# Fitting a minibinder to an acidic, partly greasy surface

A surface that mixes acidic and hydrophobic side chains sets a binder two tasks at once. The greasy groups are best shielded from water, while the carboxylates beside them must stay wet or find polar partners. That was the problem posed by this target, a thioredoxin-like fold domain-containing protein from Gammaproteobacteria.

The target sequence: MKITLVKKIKLDGSHCKKCEEVQQKLEATGQIDLIDEVLIADERDPSSQGMEIASLFNVDRAPFFLVERDGEAPEIHTVYFKFVKEVLNQKTREEDESKEILNDNPDLDFL

The starting minibinder, 76 residues long: SRLEVKSKLVIYAPYFVKSFFHFLFYGSMAALVEAISLAAKMEEAIKNLTPSDRKRFERSFNRVSKRMRKKYEALQ

Predicted structure:
Amino acid sequence: MKITLVKKIKLDGSHCKKCEEVQQKLEATGQIDLIDEVLIADERDPSSQGMEIASLFNVDRAPFFLVERDGEAPEIHTVYFKFVKEVLNQKTREEDESKEILNDNPDLDFL
Amino acid sequence: SRLEVKSKLVIYAPYFVKSFFHFLFYGSMAALVEAISLAAKMEEAIKNLTPSDRKRFERSFNRVSKRMRKKYEALQ
């Protein structure tokens, strides 16, 4: 199993805020050691590897994880806590997952 | 608890909407099976909502559905 993290650099050269938050979570938990590769989706360079991967899989969010398993279709994960639960098989809280989803989807103002 | 019910619906609703439109636009039977499973979970959670919370959920669900539909239309 190969896990690639794709992080975005915005057109103004600044780092994507969620990308840095997810990076910090990966480092604080030791999960960063399970990430095989980190690629950059640089919006200033459409040919950057991260931008090419995002285009290939029709991904409109960052960061995301590309999970590749032998003999299986690649998986894209845009929700960090869902990735931790389902790919890393680590314990997560539903409250943390729902908060991440709400932040990513402001039109879900149900809570 | 009430907060737990709402958190489950926040998780299930966007996953359901994505799977449902993926089935509609690409004919994926796997997506249909996932959508049916998520619908059952949502239905159970909805039974535990107050009438006021149900109306709020329905408005939010409609917004997410409209947005997801537009995403899939754009990929065609």

Each trial compared a variant with the working design, the best one up to that point. All structures and outcomes here are computational predictions, untested by experiment.

## Arg67Val

The predicted binding outcome for Arg67Val, set against the starting design, was a large loss. Arg67, on the binder's third helix, had formed a salt bridge with the target's Asp107 and a hydrogen bond with its Asn105. Valine can do neither, and the variant could not be placed reliably on the target. Those bonds apparently outweighed any repulsion from the target's nearby Arg61.

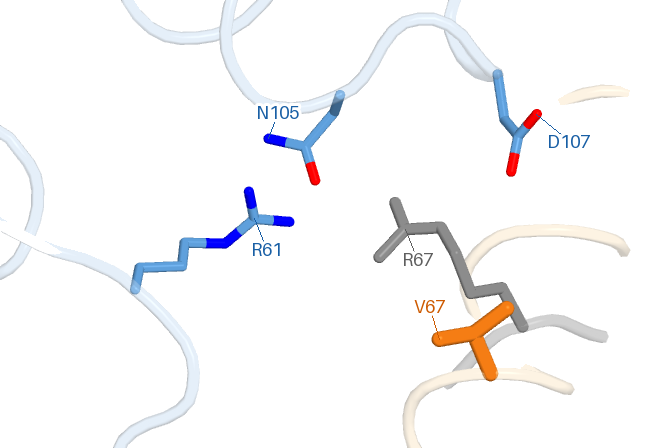
Arg67Val near target residues Arg61, Asn105 and Asp107, with the old side chain in gray, the new one in orange and the target's residues in blue. Here and below, any dashes link polar atoms that lie close in one sampled model; the description keeps to bonds found in a majority of the models.

## Leu9Trp

Next came Leu9Trp, which badly hurt predicted binding. Leu9, on the binder's first helix, had rested against the target's Phe110, whereas the variant had no dependable binding arrangement. Tryptophan is also hydrophobic, so its bulk or shape was the likelier problem.

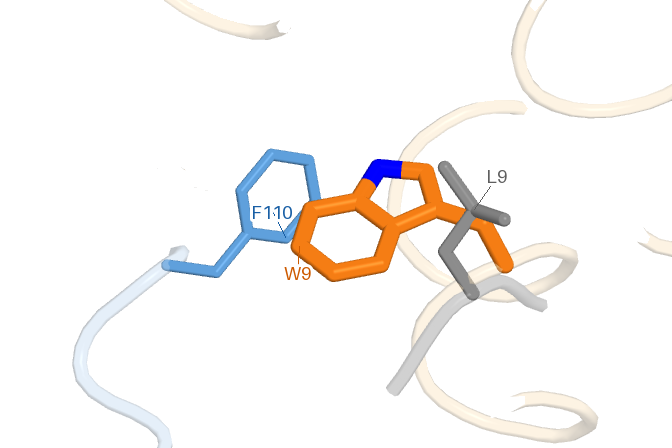
Leu9Trp beside the target's Phe110, with the variant laid onto the earlier design's pose.

## Asp53Ile

In the Asp53Ile variant, the modelled interaction with the target was about as strong as before. Asp53, on the binder's third helix, had only grazed the target's Phe110, while isoleucine met both Phe110 and Leu111. Elsewhere, binder Lys6 gained a salt bridge to target Asp109 and binder Ser60 a hydrogen bond to the backbone of target Asp107, but binder Val10 lost touch with Leu111. These changes may have offset one another, and the mutation was not kept.

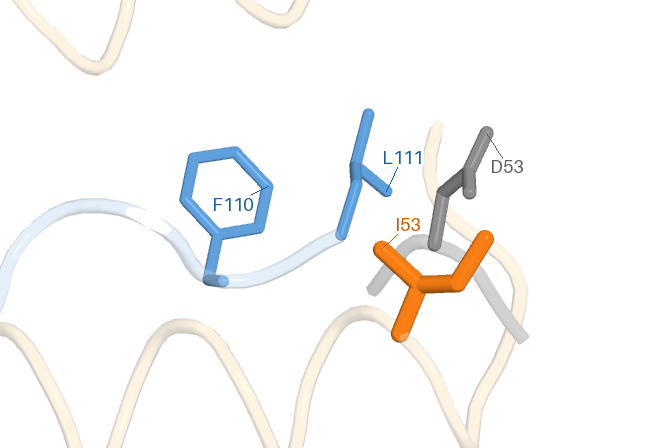
Asp53Ile with the target's Phe110 and Leu111.

## Leu49Met

Computed affinity after Leu49Met was sharply reduced. Leu49 sat in a binder loop with no consistent target contact, yet the variant yielded no trustworthy complex. The contacts do not explain this result.

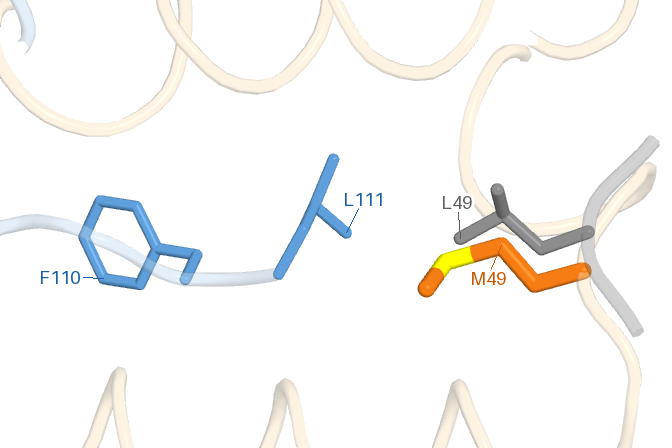
Leu49Met with the target's Phe110 and Leu111.

## Arg63Glu

Arg63Glu, compared with the working design, was predicted to reduce affinity greatly. Arg63, on the binder's third helix, had lain against the target's Asp107 and hydrogen-bonded to its backbone. With glutamate, the binder's placement became uncertain. Reversing the charge probably both removed that bond and introduced repulsion from the target's Asp107 and Asp109.

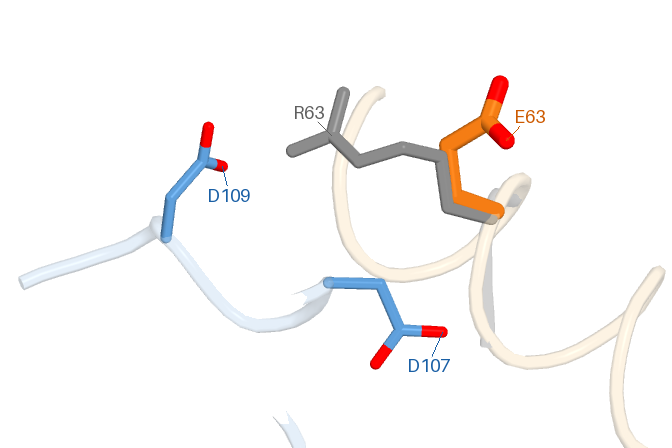
Arg63Glu near the target's Asp107 and Asp109, with the variant superimposed on the earlier design's pose.

## Lys6Tyr

For Lys6Tyr, the expected binding outcome was a heavy loss. Lys6, on the binder's first helix, had leaned on the target's Phe110 and Leu111, and no clear binding mode emerged without it. Lysine offers a flexible hydrocarbon stem with a positive tip, which may suit this greasy, acidic end of the target better than a rigid, neutral ring.

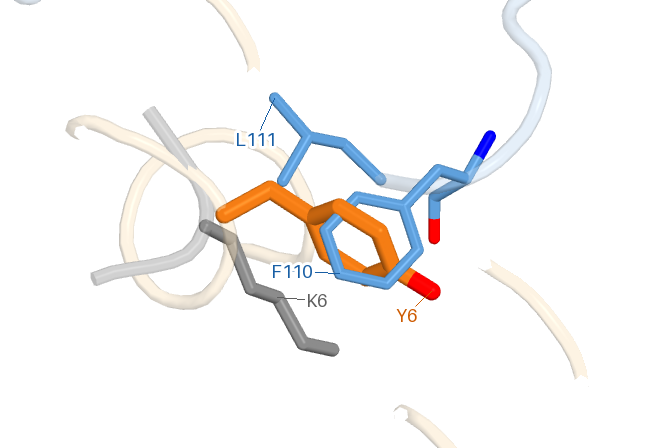
Lys6Tyr beside the target's Phe110 and Leu111, with the variant laid onto the earlier design's pose.

## Ile11Thr

Consider Ile11Thr, which severely hurt modelled binding. From the binder's first helix, Ile11 had nestled against Glu94, Glu97, Ser98 and Ile101 on a target helix. The variant could not be positioned with confidence. Threonine keeps isoleucine's branching but is smaller and more polar, so the loss of hydrophobic surface is a plausible cause.

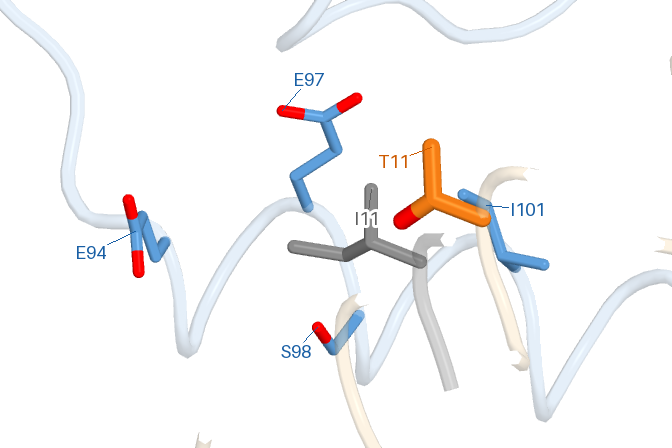
Ile11Thr with the target's Glu94, Glu97, Ser98 and Ile101.

## Val64Asp

In the Val64Asp variant, the predicted interaction was greatly weakened. Val64, on the binder's third helix, had touched the target's Leu108, and its replacement left no reliable complex. Aspartate would put a negative charge against that leucine and near the target's Asp107, probably a poor match for both. The starting sequence remained the working design.

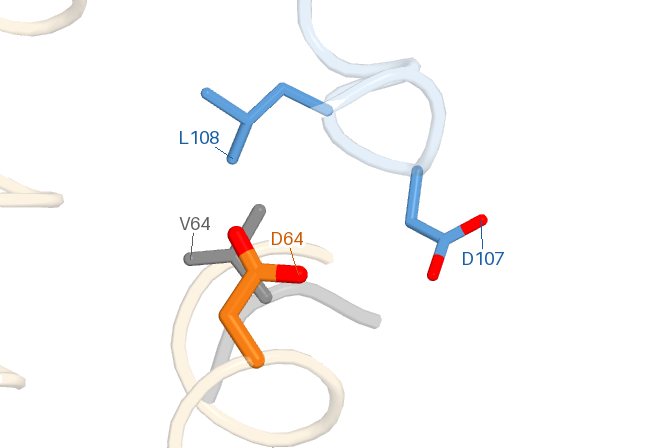
Val64Asp with the target's Asp107 and Leu108.

## Ser7Tyr

Predicted affinity after Ser7Tyr was greatly improved. Ser7, on the binder's first helix, had scarcely reached the target's Ser98 and Leu111. Tyrosine settled against both, and against the target's Glu94 and Glu95 as well. Its broad ring seemed to fill space that serine had left open, and Tyr7 entered the working design.

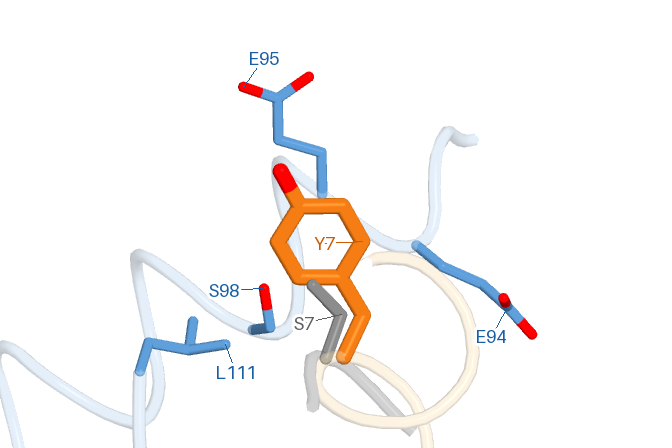
Ser7Tyr with the target's Glu94, Glu95, Ser98 and Leu111.

## Arg56Lys and Val64Phe

Arg56Lys and Val64Phe together, both on the binder's third helix, were predicted to enhance affinity over the working design. Lys56 kept arginine's contact with the target's Phe110 but gave up hydrogen bonds to the backbone of Asp109 and Phe110. Phe64 kept valine's contact with the target's Leu108 and also reached Asn105. Meanwhile, binder Tyr7 gained a hydrogen bond to target Glu95.

A larger hydrophobic group at position 64 is an appealing explanation, given how aspartate fared there, but neither mutation was tried alone, so neither can take the credit. Both were carried forward.

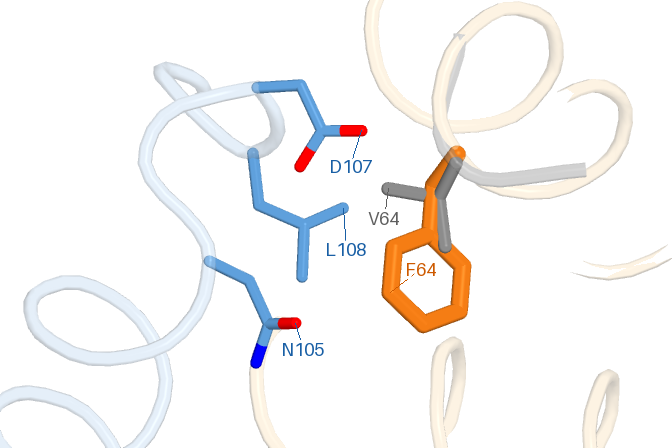
Val64Phe with the target's Asn105, Asp107 and Leu108.

## Tyr7Trp

The computed binding outcome for Tyr7Trp was a wash. Tryptophan still covered the target's Glu94, Glu95 and Ser98, but lacked tyrosine's contact with Leu111 and its hydrogen bond to Glu95. This suggests that an aromatic face against the target helix mattered more than that particular bond. The working design kept Tyr7.

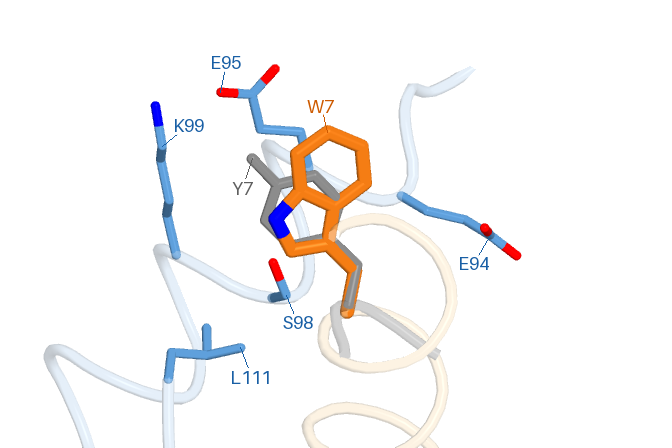
Tyr7Trp with the target's Glu94, Glu95, Ser98, Lys99 and Leu111.

## Tyr7Arg and Ile11Glu

Then came Tyr7Arg with Ile11Glu, a pair that badly hurt predicted binding. The binder's Tyr7 and Ile11 had covered adjoining parts of the target helix, and with both charged, no convincing placement was found. Glu11 would face the target's Glu94 and Glu97, a likely source of repulsion at a position where threonine had also fared poorly. The part played by Arg7 could not be separated, and neither mutation was kept.

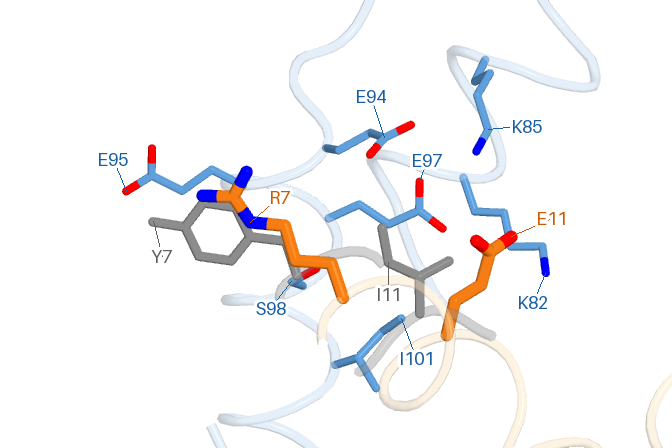
Tyr7Arg and Ile11Glu with the target's Lys82, Lys85, Glu94, Glu95, Glu97, Ser98 and Ile101.

## Ser60Leu

In the Ser60Leu variant, the modelled interaction was weakened. Ser60, on the binder's third helix, had touched the target's Leu108 and hydrogen-bonded to Asp109. Leucine traded both for contact with the target's Phe110, while binder Arg63 lost its packing against target Asp107 and a salt bridge to Asp109. A small polar residue appeared to fit this target loop better, so Ser60 stayed.

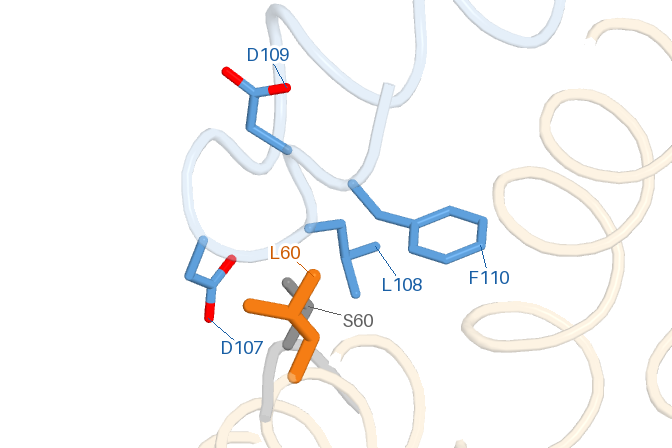
Ser60Leu with the target's Asp107, Leu108, Asp109 and Phe110.

## Phe57His and Lys71Ile

Expected affinity after Phe57His and Lys71Ile was steeply reduced. On the binder's third helix, Phe57 had pressed against the target's Phe110, and Lys71 had formed a salt bridge with its Asp60. The variant's position on the target was left unresolved. Histidine is more polar than phenylalanine and isoleucine cannot form a salt bridge, so either or both could have been responsible. The pair was dropped.

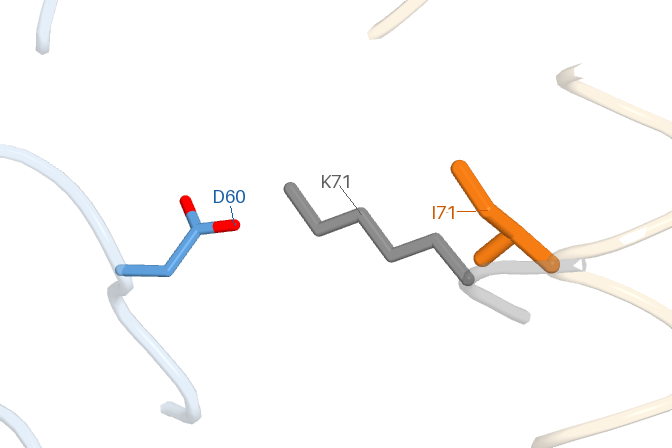
Lys71Ile near the target's Asp60, with the variant superimposed on the earlier design's pose.

## Val10Trp

Val10Trp, compared with the working design, was predicted to reduce affinity severely. Val10, on the binder's first helix, had been tucked among the target's Ser98, Ile101, Leu102, Phe110 and Leu111. Tryptophan gave no dependable complex, most likely because so enclosed a spot had no room for it. Valine was retained.

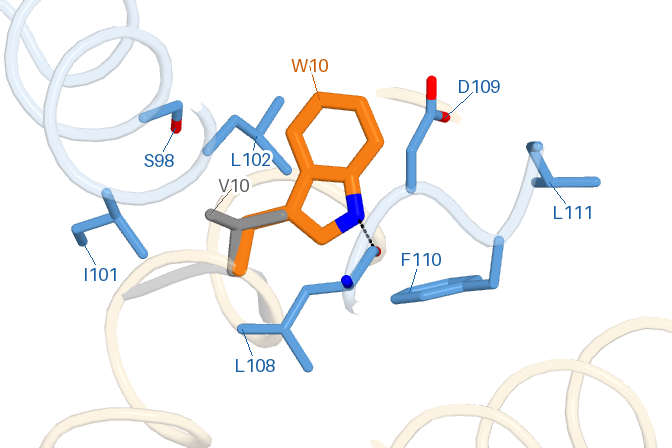
Val10Trp with the target's Ser98, Ile101, Leu102, Leu108, Asp109, Phe110 and Leu111.

## Pro14Tyr

The predicted binding outcome for Pro14Tyr, relative to the working design, was a gain. Pro14, on the binder's first helix, had touched the target's Leu108, whereas tyrosine reached Val79, Ile101 and Asn105. Binder Ser60 gained a hydrogen bond to the backbone of target Asp109, and binder Arg67 gained packing against target Asp107. In exchange, the binder's Ile11 and Tyr15 lost contact with Ile101, and Tyr15 lost its hydrogen bond to target Glu97.

The ring's wider reach presumably outweighed those losses, and removing a proline may also have steadied the helix. Tyr14 was kept.

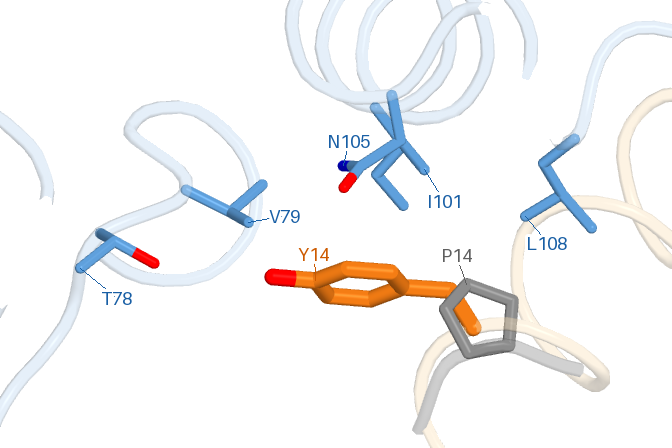
Pro14Tyr with the target's Thr78, Val79, Ile101, Asn105 and Leu108.

## What this target wants from a binder

The best design overall carried Ser7Tyr, Pro14Tyr, Arg56Lys and Val64Phe. It ranked far above the start in predicted binding, and its interface was modelled with confidence.

Its sequence: SRLEVKYKLVIYAYYFVKSFFHFLFYGSMAALVEAISLAAKMEEAIKNLTPSDRKKFERSFNRFSKRMRKKYEALQ

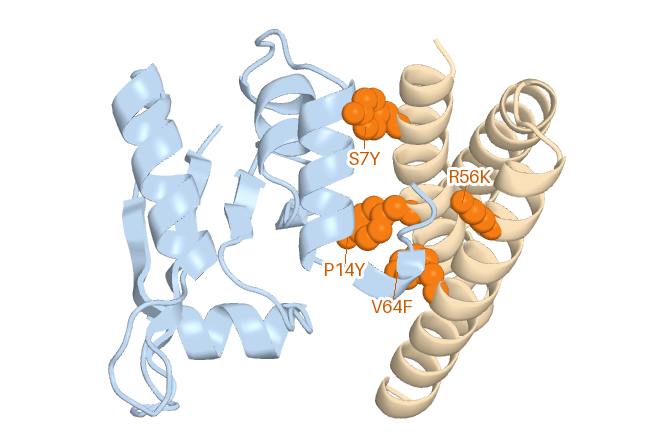
The whole final complex, with the target in pale blue, the binder in pale orange and the side chains that differ from the start as orange spheres.

Two binder helices carried the interface. On the first, the predictions favor aromatic rings where there is surface to reach: tyrosine or tryptophan at position 7, against the target's Glu95 and Ser98, and tyrosine at 14, against its Val79, Ile101 and Asn105. They favor compact valine at 10 and hydrophobic isoleucine at 11. The binder's Lys6 and Leu9, with Phe57 from the third helix, helped surround the target's Phe110.

On the third helix, the predictions favor small, polar serine at 60, a hydrophobic residue at 64 over the target's Leu108, and arginines at 63 and 67 for its Asp107. The binder's Lys71 added a salt bridge to target Asp60, though its contribution, like that of Phe57, was never isolated.

The predictions argue against acids facing the target's carboxylates, bulky rings at binder positions 6, 9 and 10, and trading hydrogen bonds for extra grease. They also counsel care with the binder's loop residue Leu49, where even a mild substitution was costly despite the lack of a steady target contact.